Side-chain swaps in a minibinder against a Corynebacterium substrate-binding protein

The target is a transporter substrate-binding domain-containing protein from Corynebacterium, or possibly one domain of it. Its site combines loops and helices, with nonpolar patches lying among charged side chains and accessible backbone.

Target sequence: MKLSPKRAVVAGSLSLATALGGCSALPKDADGSYERARGNTLVVGVSPHEPWTEVDPSTGEVTGSEARLVEGFADSIGAGVDWRVGPETELAQWMEDGDIDVAIGGLEADSPWTDQLALTRPYEKVEDDAGKTHKMVMGVGLGENKMLVELERYLSEEEH

Starting 82-residue minibinder: SSEDIYYFLKILANGLKRYYRKRGLLKSANARKLVKALLEAIEEGKSIEEIIKIFEKYIDKMPPEEKEEAEKFLKEIKKLSQ

Predicted starting complex, target first:
């Protein structure tokens, strides 16, 4: 049974605040993405967006800084990575349909697609040639709380 | 700890976001503004009291279908300040 926020909070008026530090016990996924991927396969939707993600058109190989990060995350949970390559406009629909577990591709915190995804906190901030700061994020499904927490913790530990 | 509170708040805010998205309410300026303000405040590390004030800023101006769910989440968050 998926725990509702109310049931989790009832446990946590005393223990939720402390038990969230032991993230594996409390956060739940509405559609079970973390437990399905753990020890098996993490399905990652990727849009090409250099330098964060690159897709070799001849081999289908996915590279770039974000590819390396999500591969490291998958390794940390004993999962292989299965890539689903497409335009940024497809990522949110794939997530809603349950076809991908994580979305990457140079996504930014203020992207118009943020309404459809649960976003990590920025794992990196980069300045472009015009002096604008870009806050780089990754996405998971809304309500996939365990996946969000675990991915965010991995990103925080690896980069920062 | 502060990290425990951060994730608790983030889970609640994303839950509210999911609720509004499933009902097509994120097209509403009130619901969108509330969710955006909450997530930004949580990312910035605002206190529980500051988060409560964000809810209070928006709730009174929201139509009933948006307001009821926001009030449920506000009630849960208030438990942490007491």
């Amino acid at each position: 049974m998926k725990l509702s926020p109310k049931r989790a909070v009832v446990a946590g008026s005393l223990s939720l605040a402390t038990a969230l530090g032991g993230c594996s016990a409390l956060p739940k996924d509405a559609d079970g993405s973390y437990e399905r991927a753990r020890g098996n396969t993490l399905v990652v939707g990727v849009s090409p967006h250099e330098p964060w993600t690159e897709v070799d058109p001849s081999t289908g190989e996915v590279t770039g800084s974000e590819a390396r990060l999500v591969e490291g995350f998958a390794d940390s949970i004993g999962a292989g990575v299965d890539w689903r390559v497409g335009p940024e406009t497809e990522l949110a629909q794939w997530m809603e349909d349950g076809d991908i577990d994580v979305a990457i591709g140079g996504l930014e915190a203020d992207s118009p697609w943020t309404d459809q995804l649960a976003l990590t906190r920025p794992y990196e901030k980069v300045e472009d040639d015009a002096g604008k700061t870009h806050k780089m994020v990754m996405g998971v499904g809304l309500g996939e709380n365990k996946m969000l927490v675990e991915l965010e913790r991995y990103l925080s530990e690896e980069e920062h | 700890s502060s990290e425990d509170i951060y994730y608790f708040l983030k889970i609640l805010a994303n839950g509210l976001k999911r609720y509004y998205r499933k009902r097509g309410l994120l097209k509403s300026a009130n619901a969108r503004k509330l969710v955006k303000a909450l997530l930004e405040a949580i990312e910035e590390g605002k206190s529980i009291e500051e988060i409560i004030k964000i809810f209070e800023k928006y709730i009174d101006k929201m139509p009933p279908e948006e307001k009821e769910e926001a009030e449920k989440f506000l009630k849960e968050i208030k438990k942490l300040s007491q």

Every structure and binding effect described here is computed rather than measured. Initially, the binder's first helix supplies most of the interface, reaching the target's Thr114–Arg121 loop, Leu142 and the helical residues from Asn145 to Arg153. Each variant carries swaps in the incumbent, the best binder so far, and is compared with it.

1. The model suggests that p.Tyr7Ile, p.Phe8Arg and p.Ile11Phe together leave affinity far lower. No reliable complex emerges. In the incumbent, Tyr7 hydrogen-bonds to target Arg121 and Glu152, Phe8 rests against target Leu16 and Leu20, and Ile11 meets target Asn145. Placing a charge beside leucines may be costly, but the swaps cannot be separated.

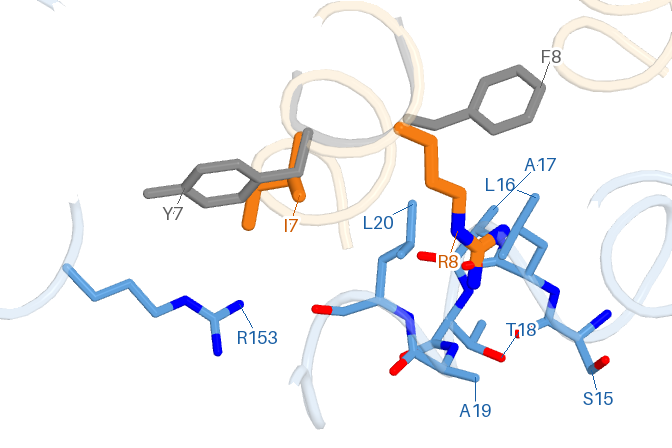
Swaps p.Tyr7Ile and p.Phe8Arg, overlaid on the earlier pose near target Leu16, Leu20 and Arg153, with old side chains gray, new ones orange and target residues blue. Here and below, any dashes link polar atoms that lie close in one sampled model; the text follows the consensus of the predictions, so the two can differ.

2. The predicted interaction with the target suffers greatly in the p.Phe8Tyr variant, whose placement is uncertain. Only a hydroxyl is added to this first-helix residue, so a polar group may be unwelcome beside target Leu16 and Leu20.

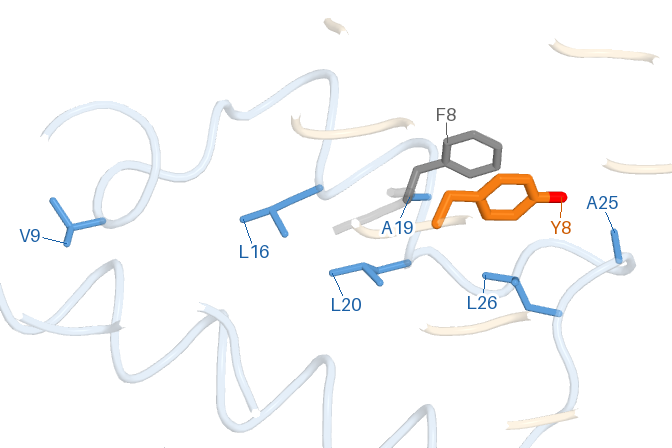
Swap p.Phe8Tyr with target Leu16, Leu20 and Leu26.

3. By prediction, p.Lys72Ser leaves the binder holding the target much less tightly. Lys72, in the binder's fourth helix, has no persistent target contact, and the variant cannot be placed reliably. The contacts do not explain the loss.

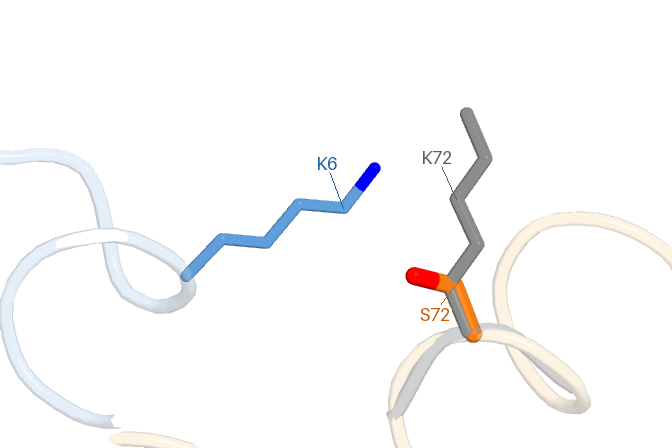
Swap p.Lys72Ser, overlaid on the earlier pose near target Lys6.

4. Carrying p.Lys72Met, the modelled complex appears far less stable than the incumbent's, again without a dependable pose. Methionine retains much of lysine's length and, like serine, lacks its charge. That charge may therefore matter indirectly.

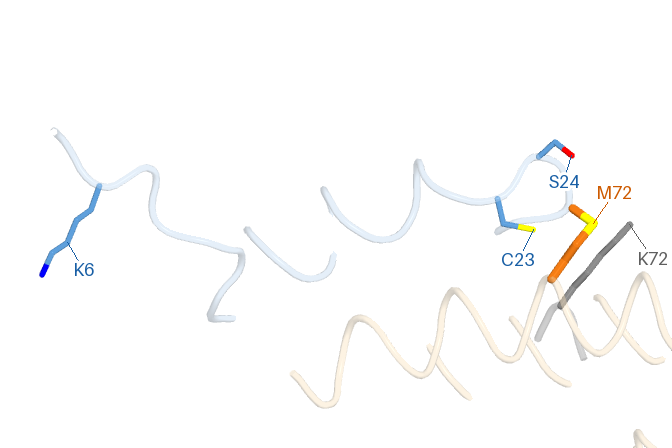
Swap p.Lys72Met with target Lys6, Cys23 and Ser24.

5. In the presence of p.Glu3Gly, predicted binding is greatly diminished, and the binder's position is unresolved. Glycine cannot form the salt bridge that Glu3 makes with target Arg121, and it may also loosen the start of the first helix.

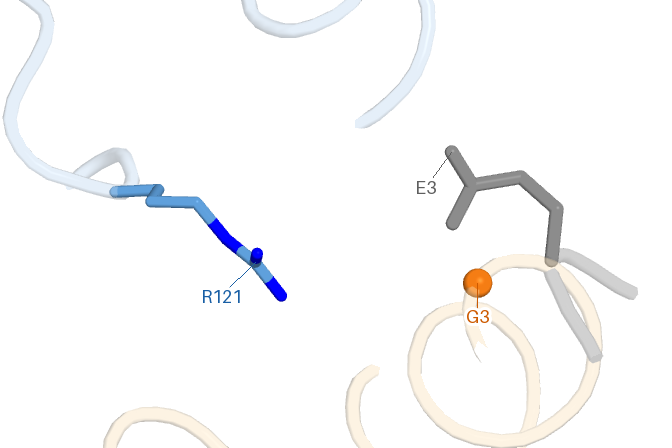
Swap p.Glu3Gly with target Arg121.

6. The model suggests that p.Glu43Asp leaves affinity far higher, and this variant becomes the incumbent. In the binder's second helix, Glu43 touches target Pro122, whereas Asp43 lies against both Arg121 and Pro122. The pose shifts, and binder Tyr7 loses its hydrogen bond to target Glu152. The shorter acid perhaps fits the loop better, despite lying near the like charge of that same glutamate.

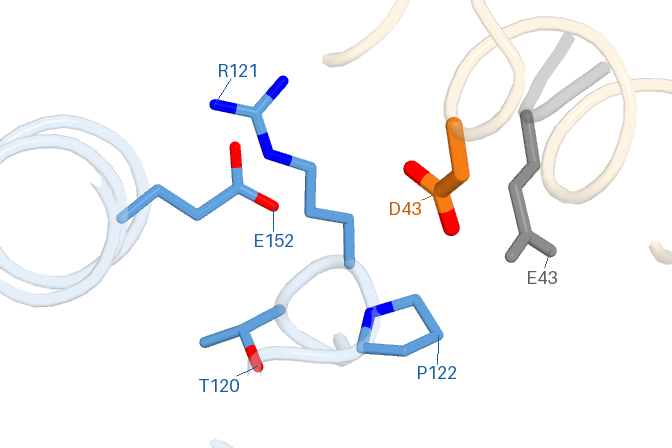
Swap p.Glu43Asp with target Arg121, Pro122 and Glu152.

7. The computed interaction suffers heavily in the variant combining p.Leu16Arg, p.Glu69Gln and p.Phe73Leu, for which no trustworthy pose is found. Of the original residues, only Phe73, in the fourth helix, consistently touches the target, at Leu20. Shrinking it could weaken that contact, or arginine at binder position 16 could disturb the fold.

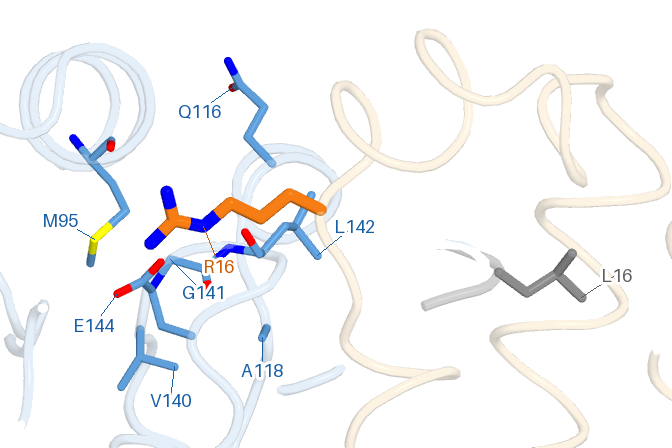
Swap p.Leu16Arg, overlaid on the earlier pose near target Gln116, Ala118 and Leu142.

8. Together, p.Tyr7Ile, p.Arg18Leu and p.Arg21Glu are expected to make the binder hold the target more tightly, and all three pass into the new incumbent. The first helix settles differently. Ile7 keeps tyrosine's contact with target Val149 but not those with Glu152 and Arg153. Leu18 still meets target Leu142, without arginine's hydrogen bond to its backbone. Glu21 stays against target Gln116 and Leu142, but a salt bridge to target Glu96 gives way to a like-charge approach. Matching aliphatic side chains to nonpolar partners may outweigh these losses, although no single swap can be credited.

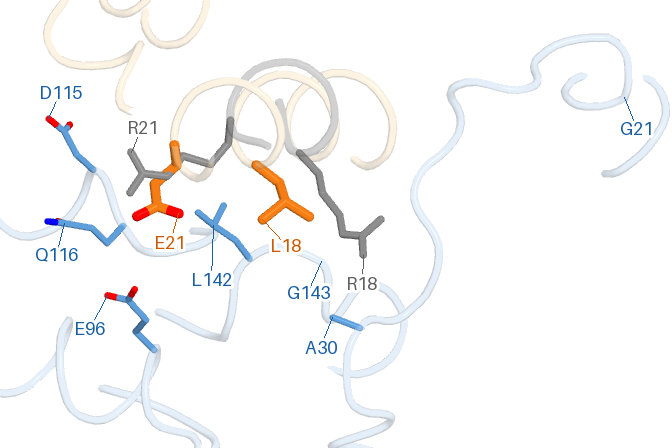
Swaps p.Arg21Glu and p.Arg18Leu with target Glu96, Gln116 and Leu142.

9. Carrying p.Asp43Phe, the predicted complex appears much less stable than the incumbent's. The ring adds target Thr120 to the contacts with Arg121 and Pro122, and binder Lys10 gains contact with target Glu152. However, the pose moves and binder Glu44 loses its salt bridge to target Lys135. Bulk here may displace the second helix.

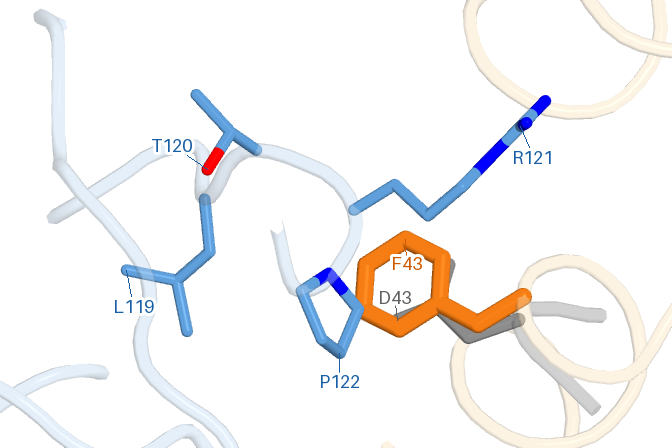
Swap p.Asp43Phe with target Thr120, Arg121 and Pro122.

10. In the presence of p.Phe8Met, p.Ala29Pro and p.Glu68Lys, modelled binding appears essentially unaffected, and the incumbent stays. Phe8 by now rests on target Leu26, while Met8 meets target Leu20 in a shifted pose, exchanging one nonpolar contact for another. Binder positions 29 and 68 make no lasting target contact before or after.

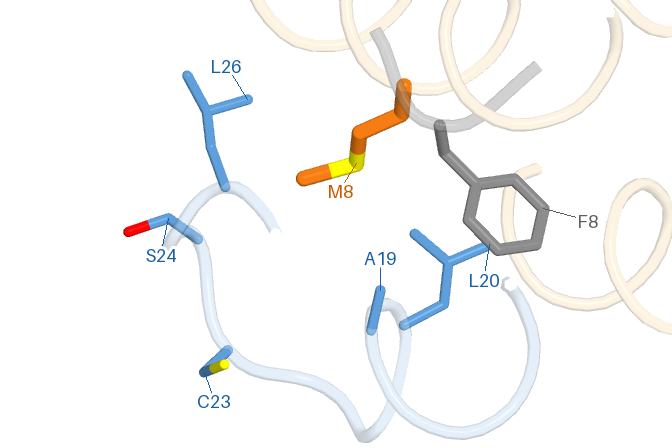
Swap p.Phe8Met with target Leu20 and Leu26.

11. The model suggests that p.Ile42Val leaves affinity about where it was, so the swap is not kept. Although the pose shifts, neither side chain at this second-helix position engages the target consistently, which may be why losing one carbon matters little.

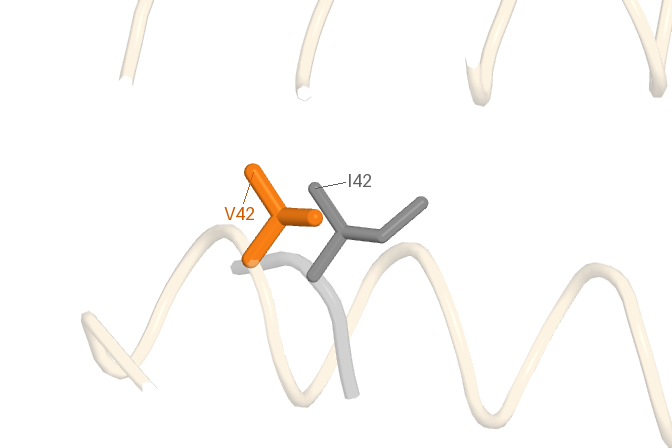
Swap p.Ile42Val, with no target residue near enough to draw.

12. The predicted interaction is largely unaffected in the variant with p.Ile11Leu, p.Leu26Met and p.Ile48Ala, and the incumbent remains. Leu11 keeps the contact with target Asn145 and trades Pro27 for Val149. In a binder loop, Met26 only grazes target Asp115, against which leucine rests. Binder position 48 remains out of steady contact. The altered pose also separates binder Glu21 from target Glu96, so small gains and losses may cancel.

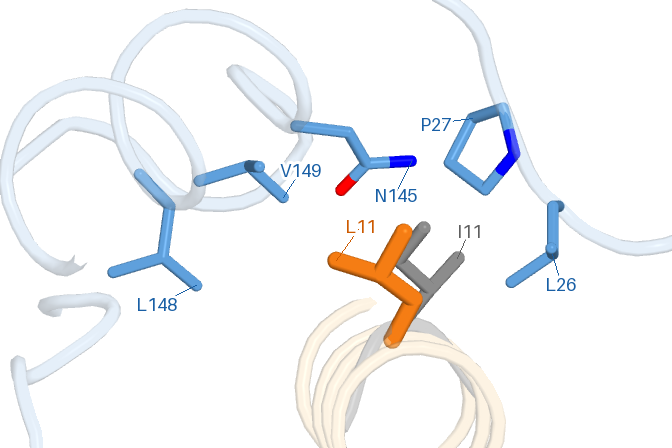
Swap p.Ile11Leu with target Pro27, Asn145 and Val149.

13. With p.Leu12Tyr, p.Glu40Arg and p.Glu44Asp, the binder is expected to hold the target less tightly. Tyr12 gains contact with target Leu20, but both second-helix salt bridges to target Lys135 disappear: Arg40 presents a like charge, and the shorter Asp44 makes no steady contact. As the pose changes, binder Tyr6 also loses target Arg121 and Glu152. The lost charge pairing is a plausible cause.

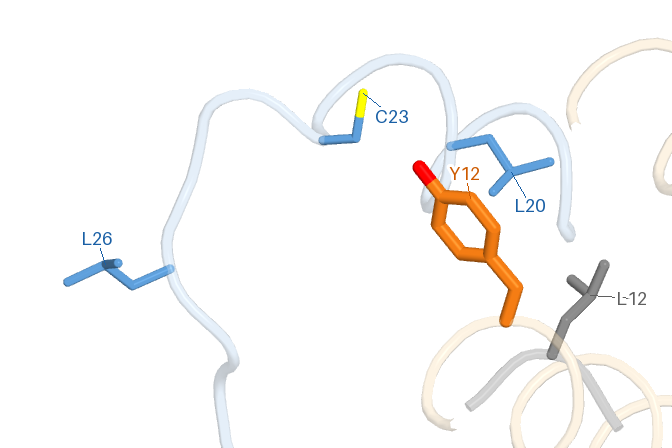
Swap p.Leu12Tyr with target Leu20, Cys23 and Leu26.

14. Carrying p.Phe8Met alone, the modelled complex appears about as stable as the incumbent's, and the swap is not retained. The pose shifts, and Met8 finds no regular partner to replace target Leu26. The ring's contact therefore seems dispensable in this incumbent.

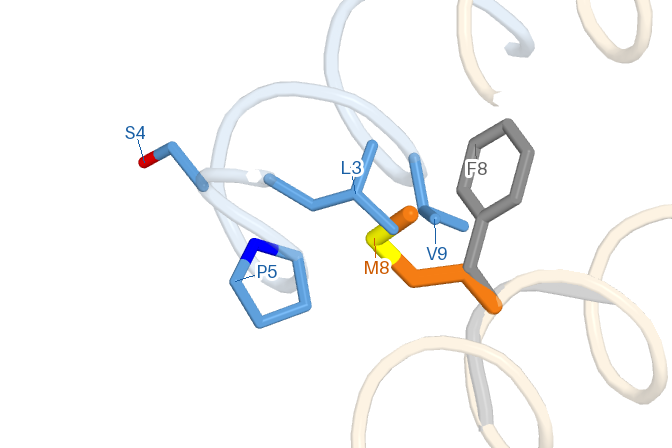
Swap p.Phe8Met, with the old binder overlaid on the new pose near target Leu3, Pro5 and Val9.

15. In the presence of p.Phe8Val, p.Leu26Lys and p.Asp43Trp, predicted binding is sharply diminished. Val8 meets target Leu16 instead of Leu26, and Lys26 leaves target Asp115 to hydrogen-bond with Gln116. Trp43 spreads over target Ala109 and Leu119–Pro122, with a backbone hydrogen bond to Arg121. The repositioned binder gains other contacts, including some with target Ser13, but its Tyr6 loses target Arg121 and Glu152. The result echoes p.Asp43Phe, though it does not isolate the tryptophan.

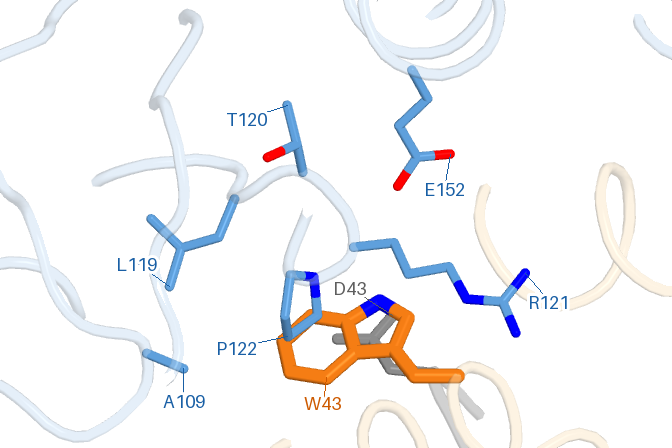
Swap p.Asp43Trp with target Ala109, Leu119 to Pro122, and Glu152.

16. The model suggests that p.Asn14Trp, p.Leu26Gln and p.Glu44Ala leave affinity far lower, and it cannot place the binder with confidence. Asn14, in the first helix, lightly brushes target Ala118, Leu142 and Leu148, where tryptophan may not fit. The other swaps remove the leucine beside target Asp115 and an acid paired with target Lys135. Any of these could contribute.

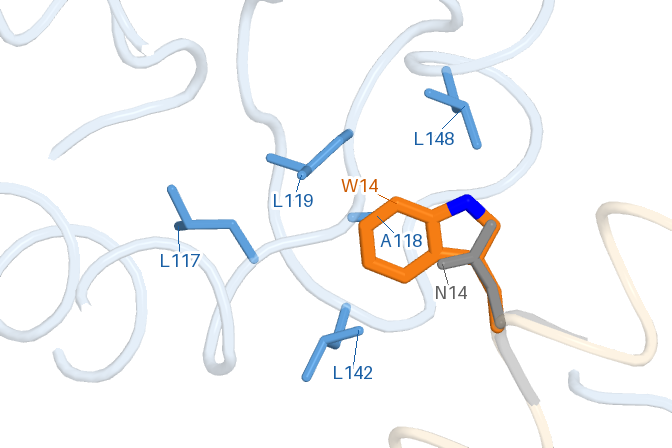
Swap p.Asn14Trp, overlaid on the earlier pose near target Ala118, Leu142 and Leu148.

17. The computed interaction suffers in the variant with p.Leu12Met, p.Glu40Lys and p.Glu69Asp. Met12 just reaches target Leu20 and Leu26, binder position 69 stays without a regular partner, and Lys40 replaces a salt bridge to target Lys135 with a like charge. In the shifted pose, binder Lys17 and Leu18 gain contacts while binder Ile11 and Leu26 lose some. As in variant 13, charge reversal is a likely culprit, but both variants also alter position 12.

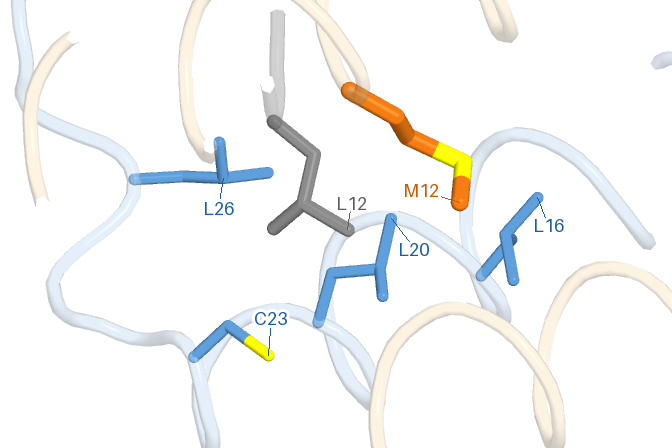
Swap p.Leu12Met with target Leu20 and Leu26.

The best design overall is variant 8, carrying p.Tyr7Ile, p.Arg18Leu, p.Arg21Glu and p.Glu43Asp. Its interface is modelled with confidence, and it is predicted to bind far better than the starting design.

Final sequence: SSEDIYIFLKILANGLKLYYEKRGLLKSANARKLVKALLEAIDEGKSIEEIIKIFEKYIDKMPPEEKEEAEKFLKEIKKLSQ

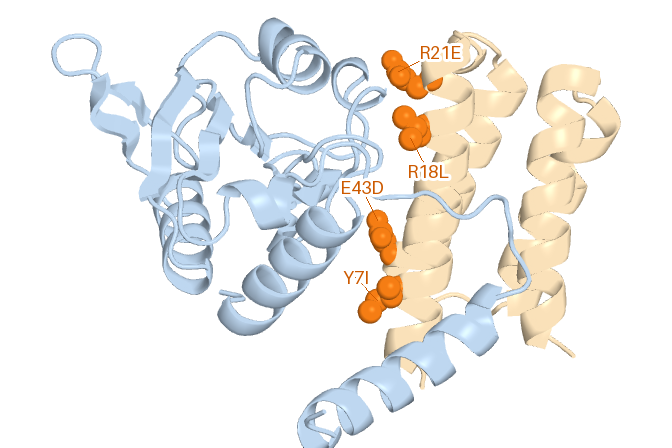
The whole final complex, with the target pale blue, the binder pale orange and side chains that differ from the start as orange spheres.

For this target, the predictions favor a first helix that combines polar anchors with moderate nonpolar side chains. Binder Tyr6 and Lys10 engage target Glu152, while binder Lys10 and Lys17 hydrogen-bond to the target backbone at Leu119, Thr114 and Leu117. Binder Glu3 finally pairs with target Arg153, and binder Arg32 with target Asp115. Apart from Glu3, these anchors are never swapped, so their importance is inferred from contacts. Aliphatic residues at binder positions 7, 11 and 18 suit target Val149, Pro27 and Leu142, and position 8 accepts phenylalanine or methionine.

On the second helix, the clearest predicted preference is for a short acid at position 43, against target Arg121 and Pro122, with glutamates at 40 and 44 facing target Lys135. The predictions disfavor aromatic bulk at binder position 43, glycine at 3 and, less certainly, positive charge at 40. In the starting design they also disfavor tyrosine at 8 and replacing Lys72. Extra contacts alone are a poor guide, since several variants gain them while losing established polar partners and are predicted to bind less well.